Student: What is the target?

Tutor: Rsd/AlgQ from Gammaproteobacteria, a regulator of the sigma(70) subunit of RNA polymerase. The site is a mostly helical surface with hydrophobic patches among charged residues.

Student: Here is the target sequence: MLAEAIIPEGVHSKALPDLVTKLYLERGTLLRRLHAIDLRPRPIAERLHQLEELCQSLVDYFALGHFEVFTALRTHRHGTRLRRLLSELDDPLADTARIAVEFNDRYGGERTRRFDQLPRDIEQLRAALVARLELEDRLLATLRA

And the starting design, a 63-residue minibinder: MKYIEIIAELFKIKLKRVLRNGNNSAAVEELLEYVEEFLDSIEGSPDEETEELIEEVKELIEQ

Backbone model:
Amino acid sequence: MLAEAIIPEGVHSKALPDLVTKLYLERGTLLRRLHAIDLRPRPIAERLHQLEELCQSLVDYFALGHFEVFTALRTHRHGTRLRRLLSELDDPLADTARIAVEFNDRYGGERTRRFDQLPRDIEQLRAALVARLELEDRLLATLRA
Amino acid sequence: MKYIEIIAELFKIKLKRVLRNGNNSAAVEELLEYVEEFLDSIEGSPDEETEELIEEVKELIEQ
Repeated sequence: MLAEAIIPEGVHSKALPDLVTKLYLERGTLLRRLHAIDLRPRPIAERLHQLEELCQSLVDYFALGHFEVFTALRTHRHGTRLRRLLSELDDPLADTARIAVEFNDRYGGERTRRFDQLPRDIEQLRAALVARLELEDRLLATLRA
Repeated sequence: MKYIEIIAELFKIKLKRVLRNGNNSAAVEELLEYVEEFLDSIEGSPDEETEELIEEVKELIEQ
């Protein structure tokens, strides 16, 4: 059982264990949508739909992390170790989020119709997600310790 | 890009989606609560664009 959190619930409707469960569920959706992007020729409407869904999941996942999960971790009374780890990981987490935001800027709007950079941008996003998930897992492992 | 700046960018993206797509009031109110809770938890102020988007979303749900 996770340690009991002393977090005011008047602002947020979900406890930390529920947020972690939601994070893993949305992680699965994001990874599935990312893996569905292949580089075979496709009708432009199909490609736009795939990218729209991917970008929606991408932004939602990163927002869930930063707005809900990490905010709850900062208010959690778990001791100095968690606080230090959060401070150490802020910059690396932000770096992965920057790549996600930049991907969304290129492919998440109705104005993007150029896909010549998509293979490189997908690989960059994939690498950022690998790094992101490792950082998140380090934070979450501290909760179980 | 600093942590606060990237979080503000995520807020702006989600707020712009609300303005473009329209959403039920409960989901929009929940998003605004998260935005306000984050801004209260940090020592900083949002940029002007973020404040304008928050106001526009609030006006949308008041209509």

Tutor: Its first two helices face the target. All structures and outcomes here are computational estimates, and none has been measured. Each step is compared with the running best, initially this design.

Student: The first step is R17->N with E37->T. Binder R17 lies against target Q56 and V59 and forms a salt bridge with D60; binder E37 only grazes the target. Do these swaps damage the interface?

Tutor: No, binding likely holds, and the running best stays. N17 loses the salt bridge, while T37 settles against target T71. Either the bridge is dispensable or the new contact compensates.

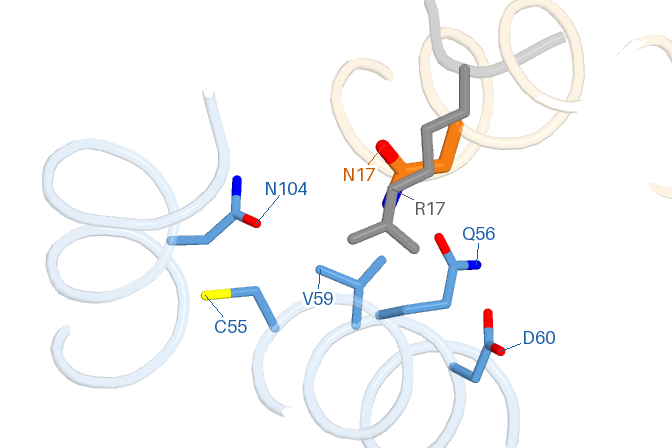
R17->N near target Q56, V59 and D60, with the old side chain gray, the new one orange and target residues blue. Only one of the repeated predictions is pictured each time, with dashes for its possible hydrogen bonds; a bond that most other predictions lack is treated as absent in the text.

Student: Binder L10 nestles against target F62, H66 and V101. Is L10->V with R17->K predicted to strengthen or weaken binding?

Tutor: Probably to weaken it, though that is uncertain. V10 contacts target V59 and A63 instead, and K17 only brushes Q56 and N104. Both side chains are shorter and may lack the reach.

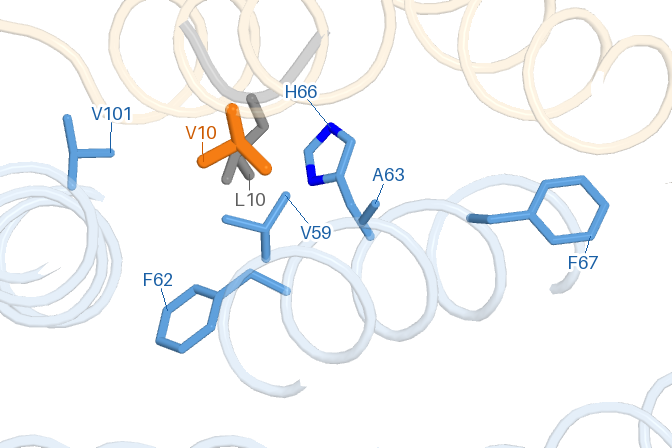
L10->V beside target F62, H66 and V101.

Student: Binder Y3 hydrogen-bonds to target H66 and R74 and touches D90 and A94. Should I order Y3->R with E37->W, or keep the running best?

Tutor: Keep it; predicted binding drops. The variant has no reliable placement on the target, so there are no contacts to explain why.

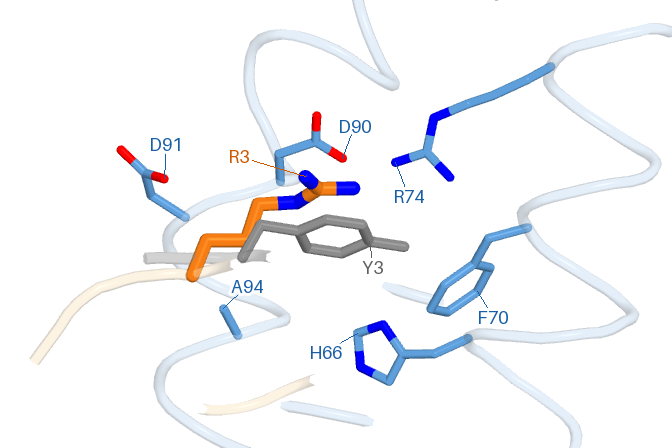
Y3->R near target H66, R74 and D90.

Student: Binder I7 rests on target H66 and F67. Would you expect I7->E, together with Y3->M and R17->E, to loosen the hold?

Tutor: Yes, the predicted hold loosens, and the binding geometry is unclear. Plausibly E7 puts charge against a hydrophobic ring and E17 repels target D60, but the swaps can't be separated.

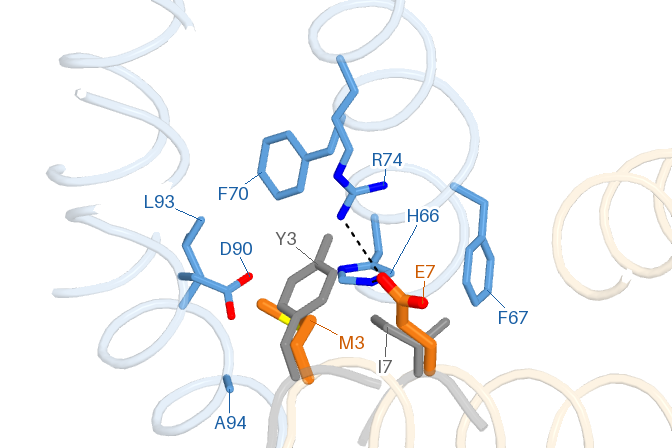
Y3->M and I7->E near target H66, F67 and R74.

Student: Binder Y34 touches target H12, F67 and E68, hydrogen-bonding to the last. Any binding benefit from Y3->K with Y34->G?

Tutor: No predicted benefit, no harm, so neither is kept. The binder shifts: K3 forms salt bridges with target D90 and D91, G34 makes little contact, and binder V35 reaches target F67. These gains may offset the lost rings.

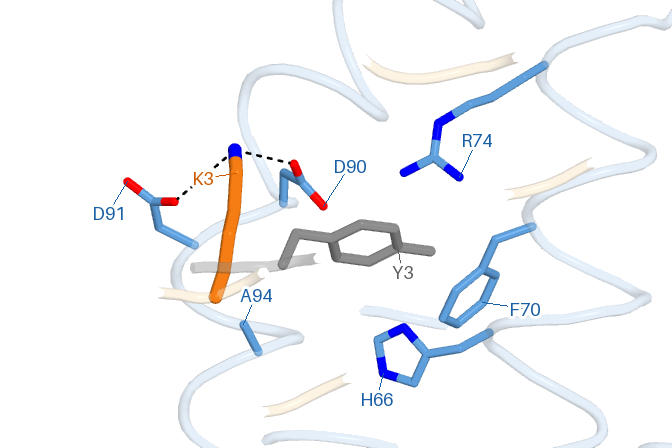
Y3->K near target D90, D91 and A94.

Student: Binder E33 just skims target V11. Does E33->Q, with I7->R and R17->I, damage the interface?

Tutor: Yes, binding likely suffers, and no dependable complex emerges. A charge again replaces hydrophobic I7, which is one possible cause among the three.

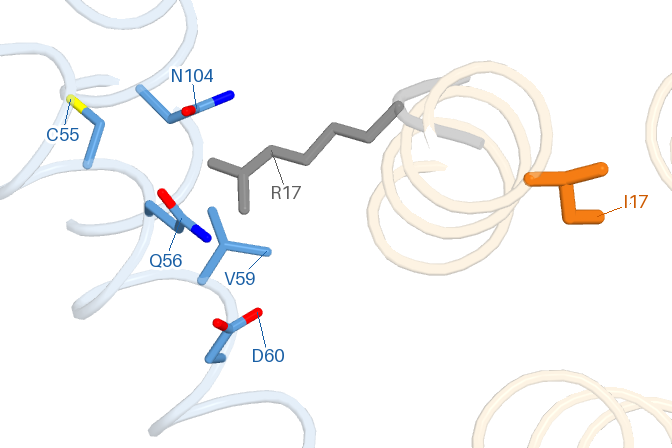
R17->I, overlaid on the earlier design's pose, near target Q56, V59 and D60.

Student: What about R17->V alone, at the residue that pairs with target D60? Stronger or weaker?

Tutor: Predicted to be far weaker, with no trustworthy pose. The lost salt bridge seems an incomplete explanation, since the N17 variant tolerates that. Perhaps a branched, nonpolar side chain suits neither the helix nor this polar edge.

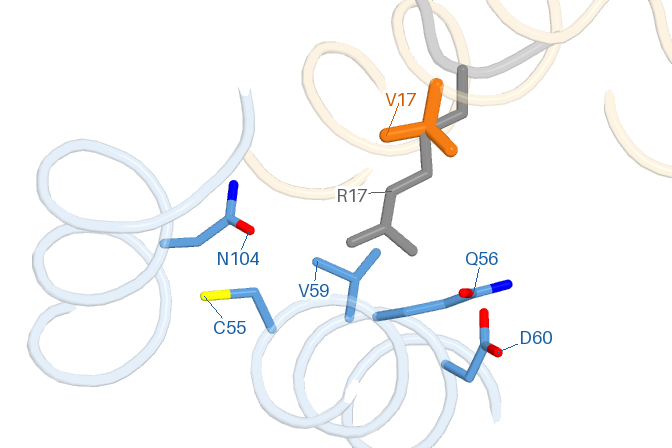
R17->V near target Q56, V59 and D60.

Student: Binder R20 has no lasting target contact, while L10 sits against target F62, H66 and V101. Is L10->H with R20->M worth ordering?

Tutor: No; predicted binding drops sharply and the placement is unresolved. The likelier culprit is polar histidine in a largely hydrophobic pocket.

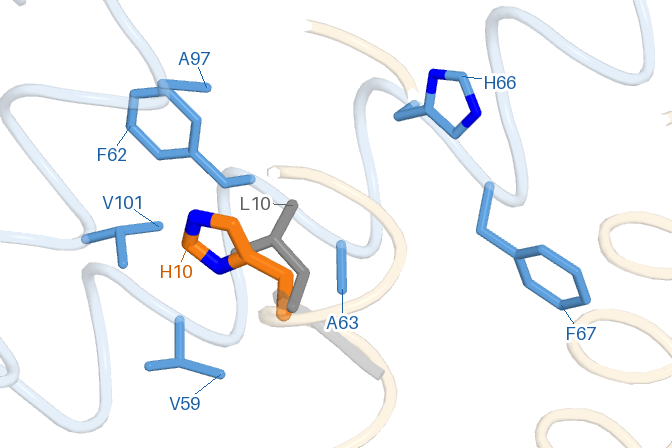
L10->H among target F62, H66 and V101.

Student: Would L10->F in that pocket loosen the hold, paired with S41->R at a binder position lacking steady contact?

Tutor: Yes, it is expected to loosen, with no clear docking. Phenylalanine is hydrophobic but may be too bulky here, although R41 could contribute.

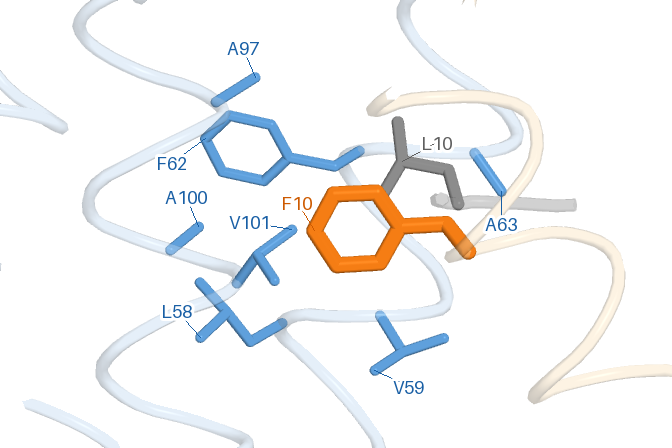
L10->F near target V59, F62 and V101.

Student: Any benefit from R20->Y with E37->R? The first has no steady partner, and the second grazes target V11, H12 and T71.

Tutor: None; it's a predicted liability. Y20 finds no partner, R37 leans on target V11, and binder Y34 loses its hydrogen bond to target E68. The long arginine may disturb its neighbour.

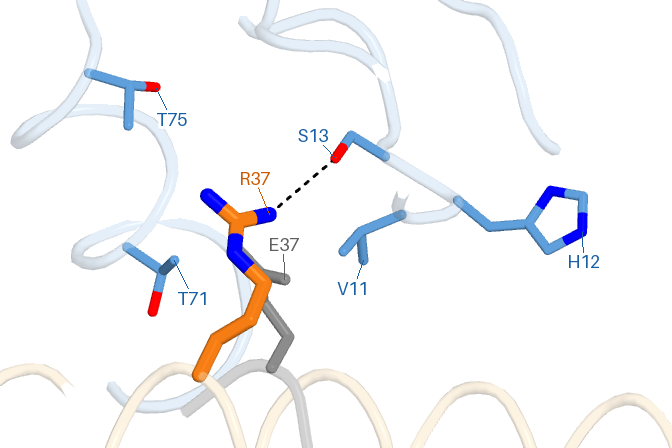
E37->R near target V11, H12 and T71.

Student: Binder I7 and F11 both touch target F67, while binder F38 makes no regular contact. Do I7->E, F11->Y and F38->L damage the interface?

Tutor: Yes, binding likely suffers badly, and the model can't place the binder reliably. Every variant with a charge at position 7 fares poorly, suggesting a need for hydrophobic contact, though none isolates it.

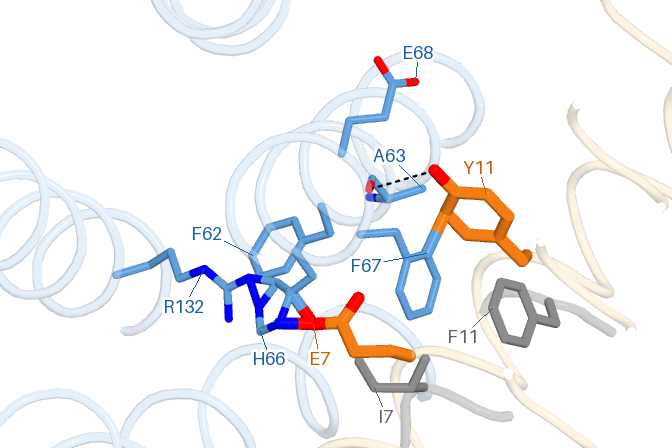
I7->E and F11->Y near target H66 and F67.

Student: Binder I6 lies against target A94, A97, R98 and V101. Does I6->L strengthen or weaken binding?

Tutor: It is predicted to strengthen it, and becomes the running best. L6 keeps those contacts except V101. Binder Y34 trades target E68 for K22, binder F38 reaches target H66, and binder F11 leaves F67. Leucine's shape or helix preference may help, but its own contacts don't explain the gain.

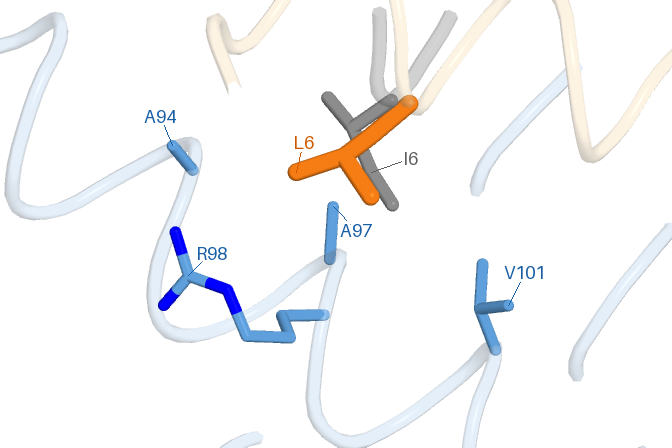
I6->L beside target A94, A97, R98 and V101.

Student: Binder Y3 now hydrogen-bonds to target H66 and R132, F11 touches target A63, and I13 touches target V59. Would ordering Y3->K, F11->L and I13->Q get me a better or worse binder?

Tutor: Better; predicted binding improves, and all three carry forward. In a shifted pose, K3 pairs with target D90 and L11 meets F67. Q13 keeps V59 and hydrogen-bonds to N104 and the V101 backbone. Each seems matched to its surroundings, but the credit is shared.

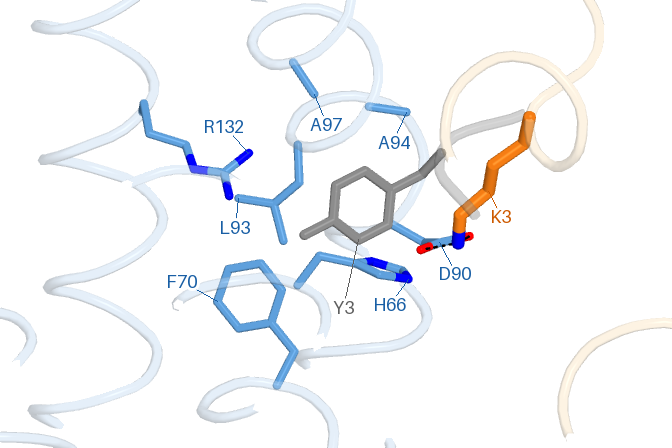
Y3->K near target H66, D90 and R132.

Student: Binder N21 hydrogen-bonds to target Q56. Binder E30 forms a salt bridge with target K22 but sits near E68. Would N21->Y with E30->T loosen the hold?

Tutor: No, the predicted hold tightens, giving a new running best. Y21 rests on target E52, T30 only brushes E68, and binder R20 reaches target E110. Relieving repulsion between acids may help, as may the added packing.

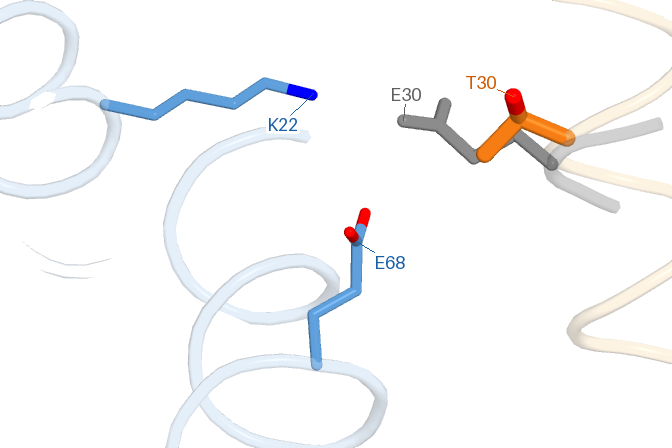
E30->T near target K22 and E68.

Student: Binder Y34 now touches target A63, F67 and E68, with a hydrogen bond to E68. Any benefit from Y34->F?

Tutor: None; it's a large predicted liability. F34 retains only F67, and binder R17 loses hydrogen bonds to target Q56 and the E52 backbone. The hydroxyl seems to anchor this particular pose, though earlier variants manage without its bond to E68.

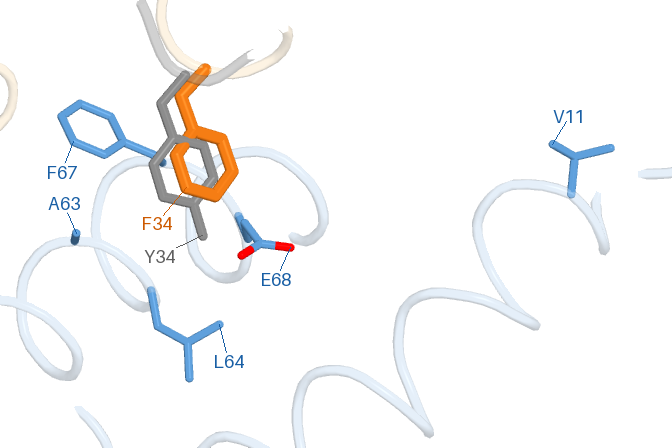
Y34->F near target A63, F67 and E68.

Student: In the running best, R17 touches target C55 and hydrogen-bonds to Q56 and the backbones of E52 and G108. Does R17->N with Y34->F damage the interface?

Tutor: Yes, binding likely suffers greatly. N17 touches only target V59, and F34 meets F67 and E68 with no hydrogen bond. Y34->F is so costly alone that the share of R17->N is unclear.

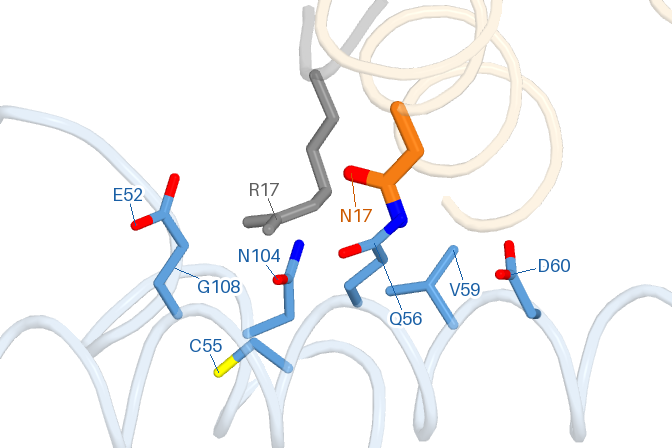
R17->N near target E52, Q56 and G108.

Student: Neither binder L31 nor binder K58 consistently touches the target. Is L31->F with K58->R predicted to strengthen or weaken binding?

Tutor: To strengthen it, so both join the running best. The pose shifts, F31 lies against target F67 and E68, and binder K3 gains a salt bridge with target D91. R58 stays clear of the target, making the larger ring the likelier contributor, though it isn't tested alone.

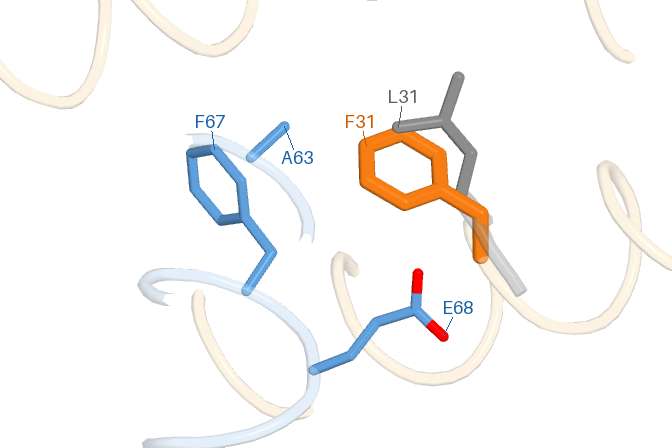
L31->F near target F67 and E68, with the old binder overlaid on the new pose.

Student: Binder V35 touches target F67, and binder E37 lies against target H12 and T71. Should I order V35->L with E37->N?

Tutor: No, predicted binding is worse. N37 hydrogen-bonds to target T71 and the F67 backbone, but L35 loses contact and binder F31 comes off F67 and E68. The lost packing may outweigh the new bonds.

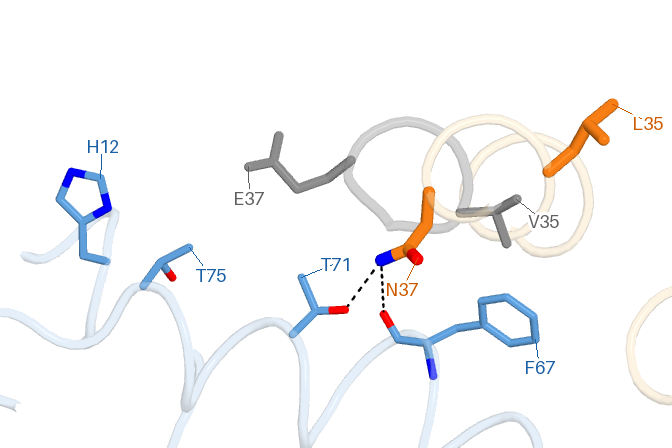
E37->N and V35->L near target H12, F67 and T71.

Student: Binder L10 now contacts target F62, H66, F67 and V101, E37 still meets H12 and T71, and E33 has no steady partner. Would L10->E, E33->D and E37->G loosen the hold?

Tutor: Yes, it is expected to loosen greatly, leaving no credible pose. Burying a charge at position 10 is probably costly, and aspartate and glycine may also destabilize the second helix.

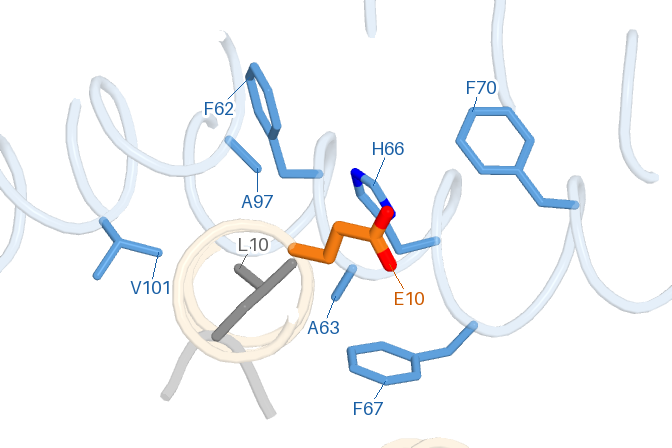
L10->E, overlaid on the earlier design's pose, among target F62, H66, F67 and V101.

Student: Which design comes out best overall?

Tutor: The one carrying Y3->K, I6->L, F11->L, I13->Q, N21->Y, E30->T, L31->F and K58->R. It is predicted to bind far better than the start, with a confidently modelled interface.

Its sequence is: MKKIELIAELLKQKLKRVLRYGNNSAAVETFLEYVEEFLDSIEGSPDEETEELIEEVRELIEQ

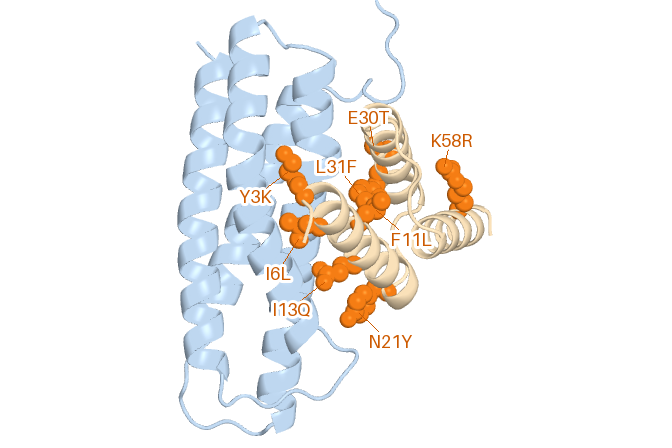
The whole final complex, with the target pale blue, the binder pale orange and side chains that differ from the start as orange spheres.

Student: So what does this target want from a binder?

Tutor: The predictions favor a hydrophobic centre: binder L6 against target A94, A97 and V101, L10 against F62, H66 and V101, and I7, L11, F31, V35 and F38 around target F67.

At the edges they favor complementary polar groups. Binder K3 pairs with target D90 and D91, K14 with D60, and R17 and R20 with E52. Binder Q13 hydrogen-bonds to target N104, Y21 to E52, and Y34 lies near H12 and E68.

They disfavor valine at binder position 17 and phenylalanine at 34. Less certainly, since those swaps come in groups, they suggest avoiding charge at 7, an acid at 30 close to target E68, and anything smaller, bulkier or more polar than leucine at 10.